A histidine near the end of a helix, just before the chain turns into a strand, marks the middle of this site on a stress responsive protein from Bacillota. The binder is a nanobody, numbered sequentially along its chain. All structures and binding outcomes here come from computation, and none has been measured.

Target sequence: MIRHVVCFRFKESEKSALGAAKELLLSMDGKVPSAKKIAVHLDELKSARSFDLMLEVWLEDFAALEEYQRDAYHAGTVKPFMHEKGETSVSMDFTE

Starting nanobody: QVQLVESGGGLVQAGGSLRLSCAASGFTVSGRDFAWYRQAPGKEREWVAAILAIRDVTRYADSVKGRFTISRDNAKNTVYLQMNSLKPEDTAVYYCNVDVVDRSGITYFYWGQGTQVTVSA

This is the structural model for those sequences.
Amino acid sequence: MIRHVVCFRFKESEKSALGAAKELLLSMDGKVPSAKKIAVHLDELKSARSFDLMLEVWLEDFAALEEYQRDAYHAGTVKPFMHEKGETSVSMDFTE
Amino acid sequence: QVQLVESGGGLVQAGGSLRLSCAASGFTVSGRDFAWYRQAPGKEREWVAAILAIRDVTRYADSVKGRFTISRDNAKNTVYLQMNSLKPEDTAVYYCNVDVVDRSGITYFYWGQGTQVTVSA
């Protein structure tokens, strides 16, 4: 099983949307078949180097990660929202 | 400087066709996720189509499937949206969006300024 982790920083003008972003990301559970588990956390420290939101997605393997990335709900609903609100992101992918 | 410039919008009658261009500068379009969005008057911005870095897989909103085609031309550093069988409901400002990863591995989300498409009955 692999873990796909993404940290997002939102535009300053869009930080009020972090709660809605969390709910939208969690909504992928049950709608994106390749996503076995989803966790979303908002940053509490708010340091100069902090991101705003962390997404974790559990996937069977790297082939499932490709299916996740191509998924119609992910590509058509979730990603557009995150791209409109987000300024930057970073990611990490690993086997557990 | 990363820039996206949309062009090719205009006025067209229902049933007609347009090709939108998203010309990129400051980075290469090869191997990157691009998407087209649109915003009609009084409506929220909606996703239209995407071309993904992974094997240039394409995805479309249900409302445009079979009528619109997204494509990438690496030689011209441009992404296109071919819009056929246009309907008045397709009237909107069309935007392109890209993910760009810098040398430090940070992904940035860039938007173009938009191009107006108007479809008359």
């Amino acid at each position: 099983m692999i873990r796909h982790v993404v940290c997002f920083r939102f535009k300053e003008s869009e930080k009020s949307a972090l709660g809605a972003a969390k709910e939208l990301l969690l909504s992928m559970d049950g709608k994106v078949p390749s996503a076995k588990k989803i966790a979303v956390h908002l940053d509490e420290l708010k340091s100069a180097r902090s991101f705003d939101l962390m997404l974790e997605v559990w996937l069977e393997d790297f082939a499932a990660l490709e299916e996740y990335q191509r998924d119609a709900y992910h590509a058509g609903t979730v990603k557009p929202f995150m791209h409109e609100k987000g300024e930057t992101s970073v990611s990490m992918d690993f086997t557990e | 400087q990363v820039q996206l410039v949309e062009s090719g919008g205009g006025l067209v009658q229902a049933g007609g066709s347009l090709r939108l261009s998203c010309a990129a500068s400051g980075f290469t379009v090869s191997g990157r996720d691009f998407a087209w969005y649109r915003q009609a008057p009084g409506k929220e911005r909606e996703w239209v189509a995407a071309i993904l870095a992974i094997r240039d897989v394409t995805r479309y909103a249900d409302s445009v499937k079979g009528r619109f085609t997204i494509s990438r031309d690496n030689a011209k550093n441009t992404v296109y949206l071919q819009m056929n069988s246009l309907k008045p409901e397709d009237t909107a400002v069309y935007y392109c969006n890209v993910d760009v990863v810098d040398r430090s591995g940070i992904t940035y989300f860039y938007w173009g300024q938009g191009t107006q498409v108007t479809v008359s009955a």

That histidine is the target's His83, and it faces CDR3. CDR2 lies over target Glu66, Gln69 and Arg70, while framework aromatics cover the helical stretch from Ala75 to Glu84. Each mutant is compared with its parent, the best design up to that point.

Leu52Lys+Ile54Leu+Asn97Arg is likely to be very detrimental to binding. In the parent's CDR2, Leu52 rests on target Arg70 and Ile54 on Glu66 and Gln69, while Asn97 in CDR3 hydrogen-bonds to His83. The mutant yields no reliable pose. New positive charges near the target's Arg70 and Lys79 may be unwelcome, but no substitution can be singled out.

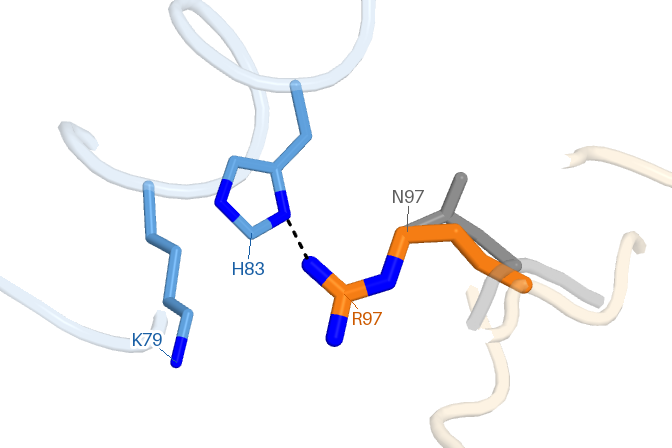
Asn97Arg beside target Lys79 and His83, with the old side chain gray, the new one orange and target residues blue. In every panel, a dashed line is a polar contact in that particular model; only those that persist from model to model count as bonds in the text.

For Arg59Gln+Asp99Asn, the predicted change in binding is a decrease. Gln59 in CDR2 keeps the hydrogen bond to the backbone of target Arg70. In CDR3, Asp99 had a salt bridge to target Lys79 and a hydrogen bond to His83, whereas Asn99 only grazes the histidine. The binder's Asn97 also loses its bond to His83. Removing the carboxylate is a plausible cause, though it is not isolated.

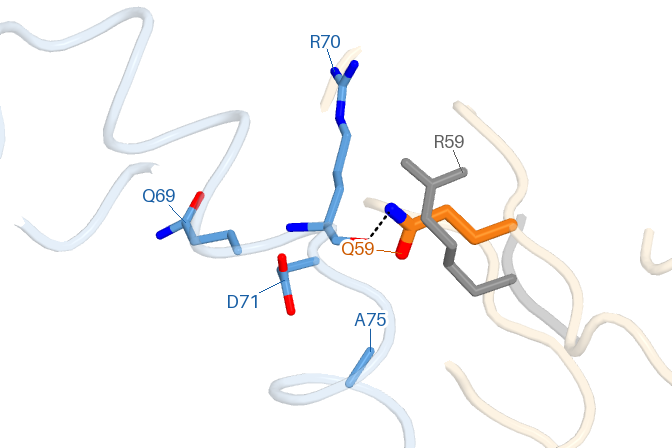
Arg59Gln with target Gln69, Arg70, Asp71 and Ala75.

With Ile54Val+Val101Pro+Gly105Arg, modelled binding is improved. Val54 stays on target Glu66 but leaves Gln69. In CDR3, position 101 has no lasting target contact before or after, and position 105 still just brushes Ser89 and Val90. Proline might stiffen the loop, but the contacts do not explain the gain. This mutant becomes the parent.

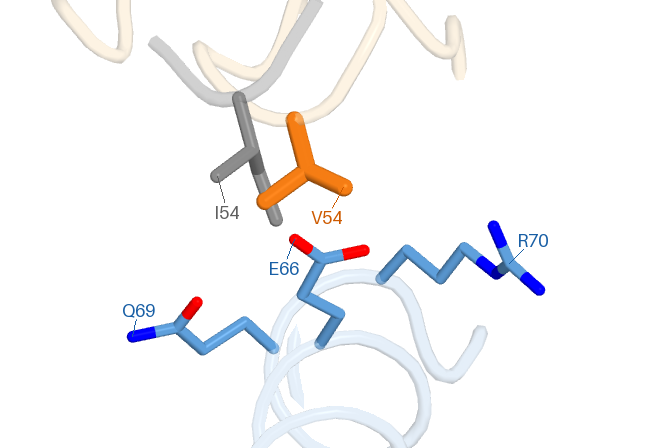
Ile54Val with target Glu66, Gln69 and Arg70.

As a result of Phe109Thr, predicted affinity falls sharply. The parent's CDR3 phenylalanine nestles among target Phe8, His83, Gly86, Glu87 and Thr88, and its backbone hydrogen-bonds to that of Glu87. With threonine, no dependable complex emerges. A small, polar side chain presumably cannot fill the space occupied by the ring.

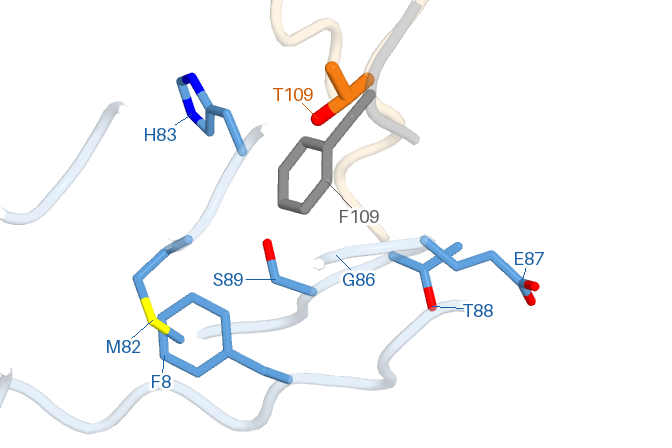
Phe109Thr with target Phe8, Met82, His83 and Gly86 through Ser89.

Leu52Ile+Thr107Phe+Tyr108Arg produces computed binding about equivalent to the parent's. Ile52 holds target Arg70 but loses Ala75. In CDR3, Phe107 preserves the backbone hydrogen bond to target Ser89, an interaction that needs no particular side chain. Arg108 stays on Thr88 and adds a salt bridge to Glu87. The group brings no net benefit and is not carried forward.

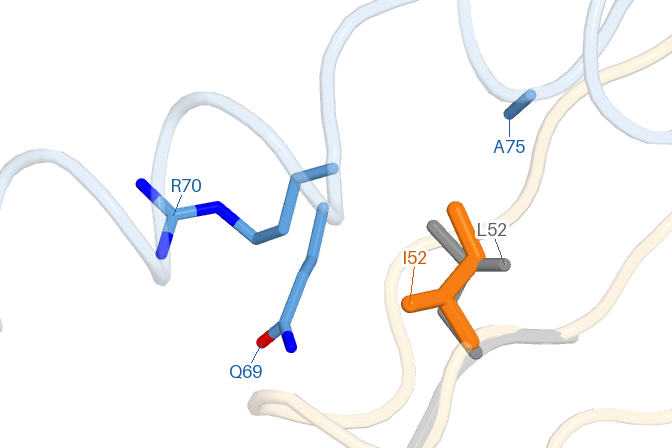
Leu52Ile with target Gln69, Arg70 and Ala75.

Asn97Asp is expected to be strongly detrimental to binding. The parent's amide hydrogen-bonds to target His83, and the mutant has no trustworthy pose. Aspartate is almost the same size, so the likely trouble is chemical: it cannot donate a hydrogen bond, and it places a second negative charge near the binder's Asp99.

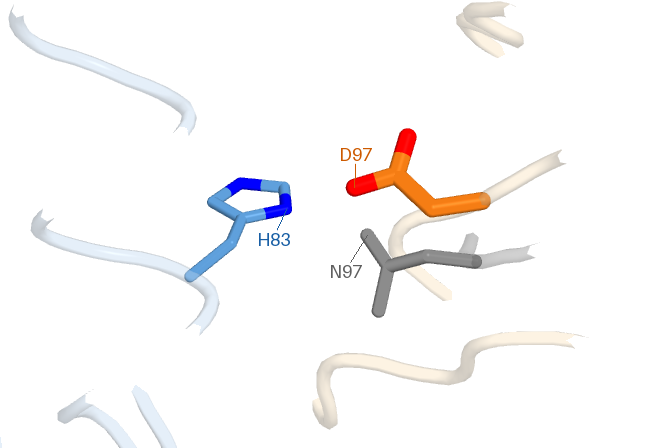
Asn97Asp beside target His83.

For Arg55His+Phe109Met, the computed change is a large decrease in binding. Arg55 in CDR2 forms a salt bridge with target Glu66, while His55 finds no consistent partner. Met109 still reaches target Phe8, His83 and Gly86, but gives up Thr88 and Glu87, including the backbone bond. Either loss could account for the result.

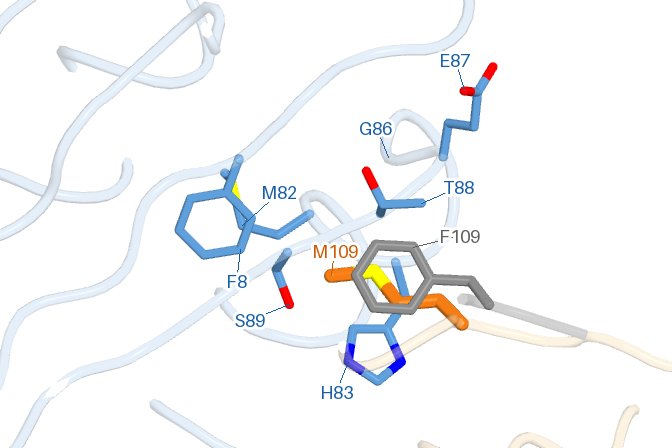
Phe109Met with target Phe8, Met82, His83 and Gly86 through Ser89.

With Asp99Thr+Ile106Thr+Phe109Leu, predicted binding is greatly worsened. In this parent, Asp99 lies against target His83, Ile106 against Thr88, and Phe109 between helix and strand. The mutant cannot be placed with confidence. Its CDR3 has shed a charge, some hydrophobic surface and an aromatic ring together, so their effects cannot be separated.

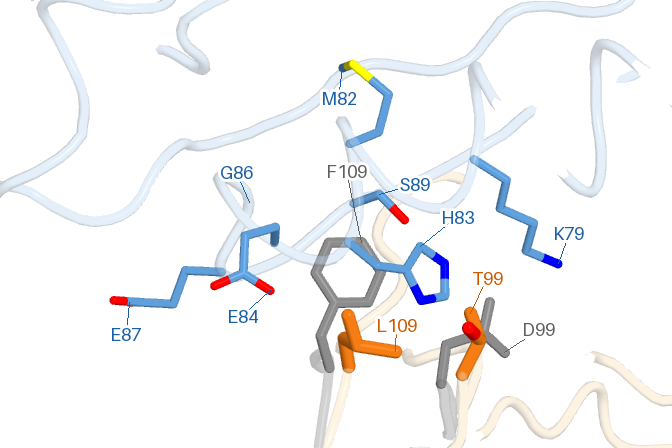
Phe109Leu and Asp99Thr, laid onto the earlier design's pose, with target Lys79, Met82, His83, Glu84, Gly86, Glu87 and Ser89.

As a result of Val57Ile+Arg59Asn, modelled affinity decreases. Val57 in CDR2 sits against target Arg70, but the larger isoleucine only skims it and Glu66. Asn59 keeps the bond to the Arg70 backbone and loses Ala72. Framework Trp47 trades target Pro80 for Ala72 and Ala75, suggesting that the nanobody settles differently on the helices.

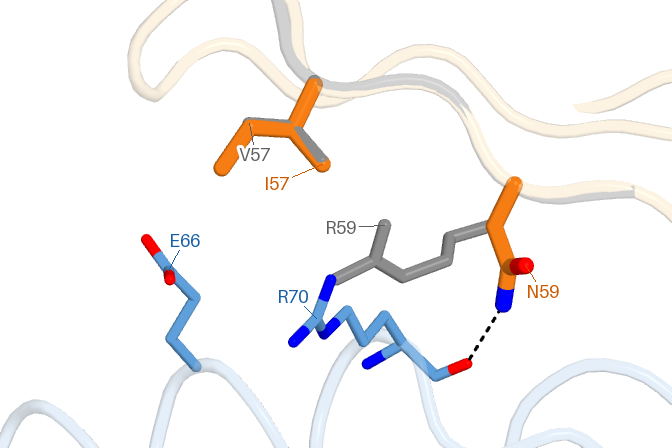
Arg59Asn and Val57Ile near target Glu66 and Arg70, with the old binder laid onto the new pose.

Arg32Lys+Val57Ala is predicted to bind more tightly than its parent. Position 32 in CDR1 has no persistent target contact with either side chain. Ala57 still touches target Arg70, which now meets the binder's Val54 as well, and Asp99 recovers its salt bridge to Lys79 and hydrogen bond to His83. Less bulk at 57 may let CDR2 seat more closely, although Lys32 could contribute indirectly. This mutant is the new parent.

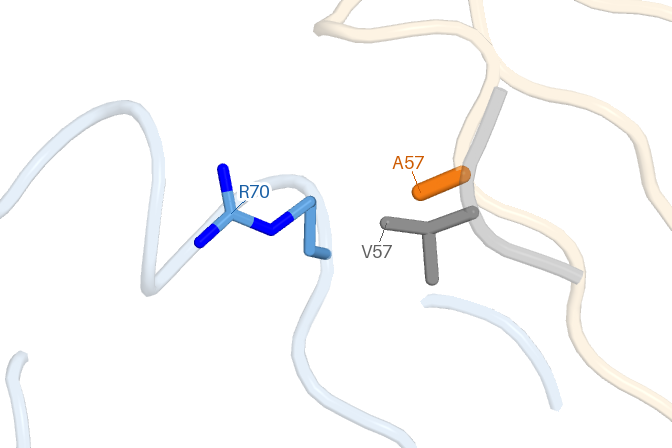
Val57Ala against target Arg70.

Arg55Tyr+Arg59Ser+Phe109Tyr is likely to harm binding severely. Tyr55 replaces the salt bridge to target Glu66 with simple packing. Ser59 loses Ala72, Ala75 and the bond to the Arg70 backbone. Tyr109 gains a hydrogen bond to target Ser89 but loses Phe8, Thr88 and the backbone bond to Glu87. Its hydroxyl may be hard to accommodate, but the lost arginines could matter as much.

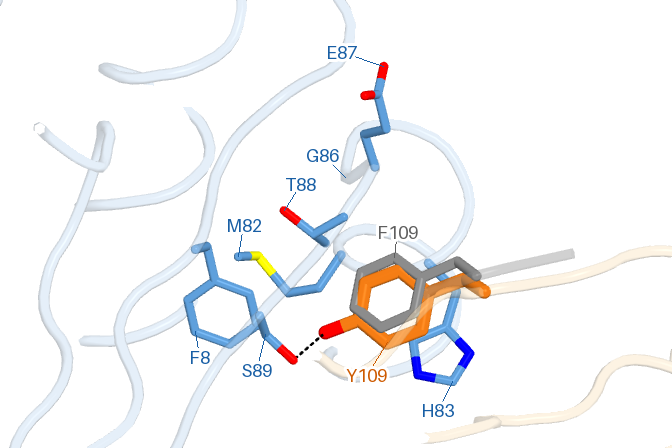
Phe109Tyr with target Phe8, Met82, His83 and Gly86 through Ser89.

For Ile106Val+Phe109Leu, the predicted change is a steep drop in binding. Val106 covers target Thr88 and Val90 just as isoleucine did. Leu109 retains His83, Gly86 and the backbone bond to Glu87, yet no longer reaches Phe8 or Thr88. The contacts point toward position 109, where hydrophobicity alone seems insufficient without the ring's length and flat face.

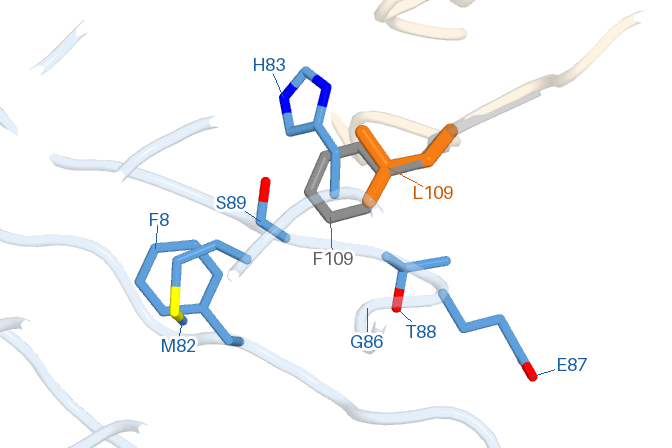
Phe109Leu with target Phe8, Met82, His83 and Gly86 through Ser89.

With Asp99His, computed binding is much worse. The new histidine touches and hydrogen-bonds to target His83, but the salt bridge to Lys79 is gone. So are the binder's Asn97 bond to His83 and the salt bridge from framework Arg45 to target Glu84. Hydrogen bonding alone apparently cannot replace a compact acid here.

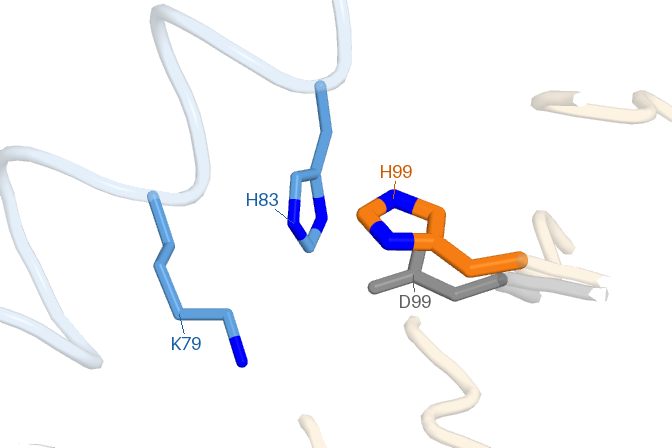
Asp99His beside target Lys79 and His83.

As a result of Asp99Tyr+Thr107Leu+Phe109Gln, expected affinity drops steeply. The nanobody adopts a different pose. Tyr99 abandons target Lys79 and His83 for Ala17, Ala20, Phe81 and Lys85. Leu107 leaves the Ser89 backbone for Leu24 and Phe81, and Gln109 makes no stable contact. These new contacts probably reflect loss of the original anchors.

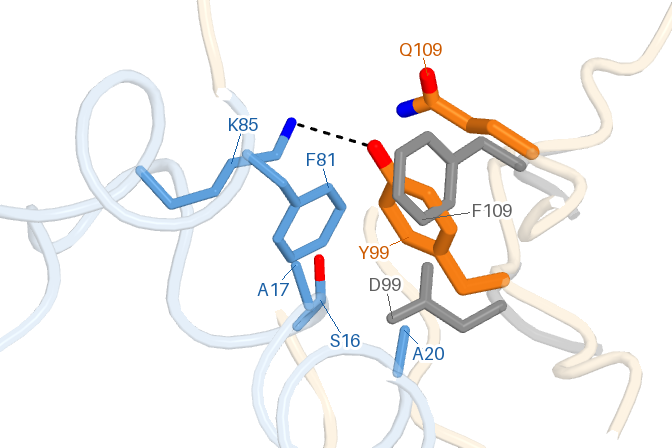
Asp99Tyr and Phe109Gln with target Ser16, Ala17, Ala20, Phe81 and Lys85, the old binder laid onto the new pose.

Leu52Gln produces far looser predicted binding than the parent. Glutamine remains against target Arg70 and adds a hydrogen bond to the Gln69 backbone, but the binder's Val54 loses Arg70 and its Arg59 loses Ala75. A nonpolar side chain at 52 may organize the surrounding packing, and the new bond does not appear to repay the cost of burying an amide.

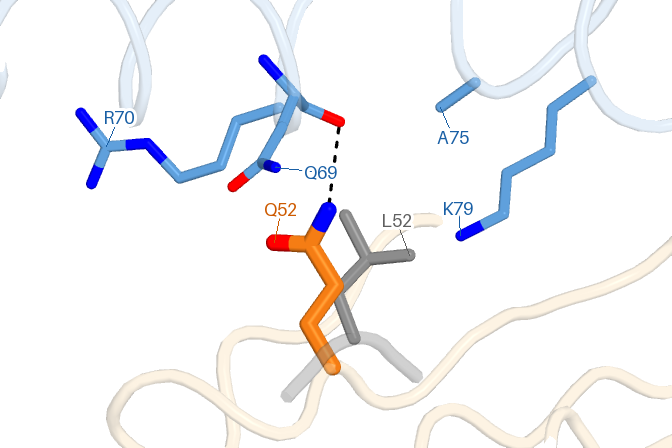
Leu52Gln with target Gln69, Arg70, Ala75 and Lys79.

Tyr108His is likely to be beneficial for binding. Both rings lie against target Thr88, so the contacts do not reveal why. A smaller polar ring may simply suit the surface near Glu87. The substitution is kept.

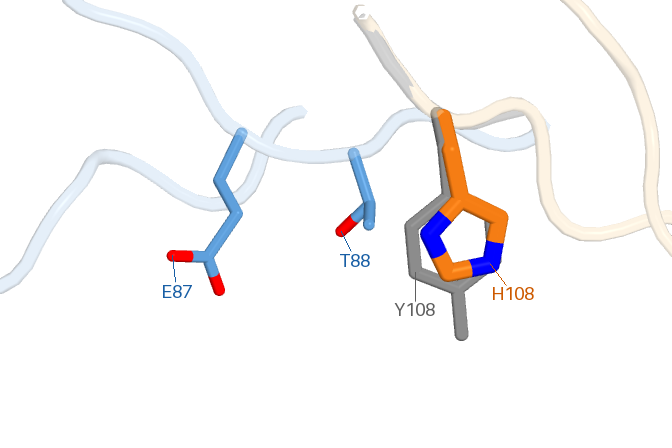
Tyr108His beside target Glu87 and Thr88.

This last mutant is the best design overall, carrying Arg32Lys+Ile54Val+Val57Ala+Val101Pro+Gly105Arg+Tyr108His. Its interface is modelled with confidence, and it is predicted to bind far better than the starting nanobody.

Final nanobody: QVQLVESGGGLVQAGGSLRLSCAASGFTVSGKDFAWYRQAPGKEREWVAAILAVRDATRYADSVKGRFTISRDNAKNTVYLQMNSLKPEDTAVYYCNVDVPDRSRITHFYWGQGTQVTVSA

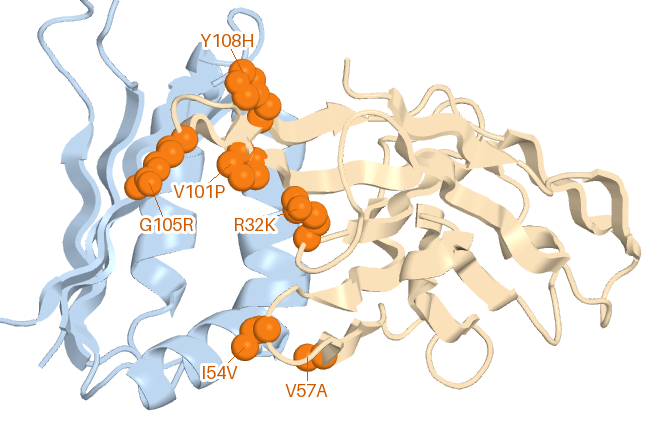
The whole final complex, with the target pale blue, the binder pale orange and side chains that differ from the start shown as orange spheres.

The predictions favor a binder that grips the target on both sides of His83. On the strand side, they favor phenylalanine at 109, reaching target Phe8, with CDR3 backbone bonds to Glu87 and Ser89 and histidine at 108 over Thr88. Every mutant lacking Phe109 fares far worse, although only threonine is tested alone. On the helix side, they favor aspartate at 99 for target Lys79 and His83, with neutral asparagine at 97. The binder's Asp33, Tyr37, Arg45, Trp47 and Trp111 also contact this helix, but are never varied.

Around target Arg70, the predictions favor nonpolar side chains of modest size: leucine at 52 and, on the evidence of combined substitutions, valine at 54 and alanine at 57. Similar combined evidence supports keeping Arg55 for target Glu66 and Arg59 for the Arg70 backbone and nearby alanines. The changes to avoid are charge at 97, loss of the acid at 99, replacement of Phe109, and a polar side chain at 52, even one that offers an extra hydrogen bond.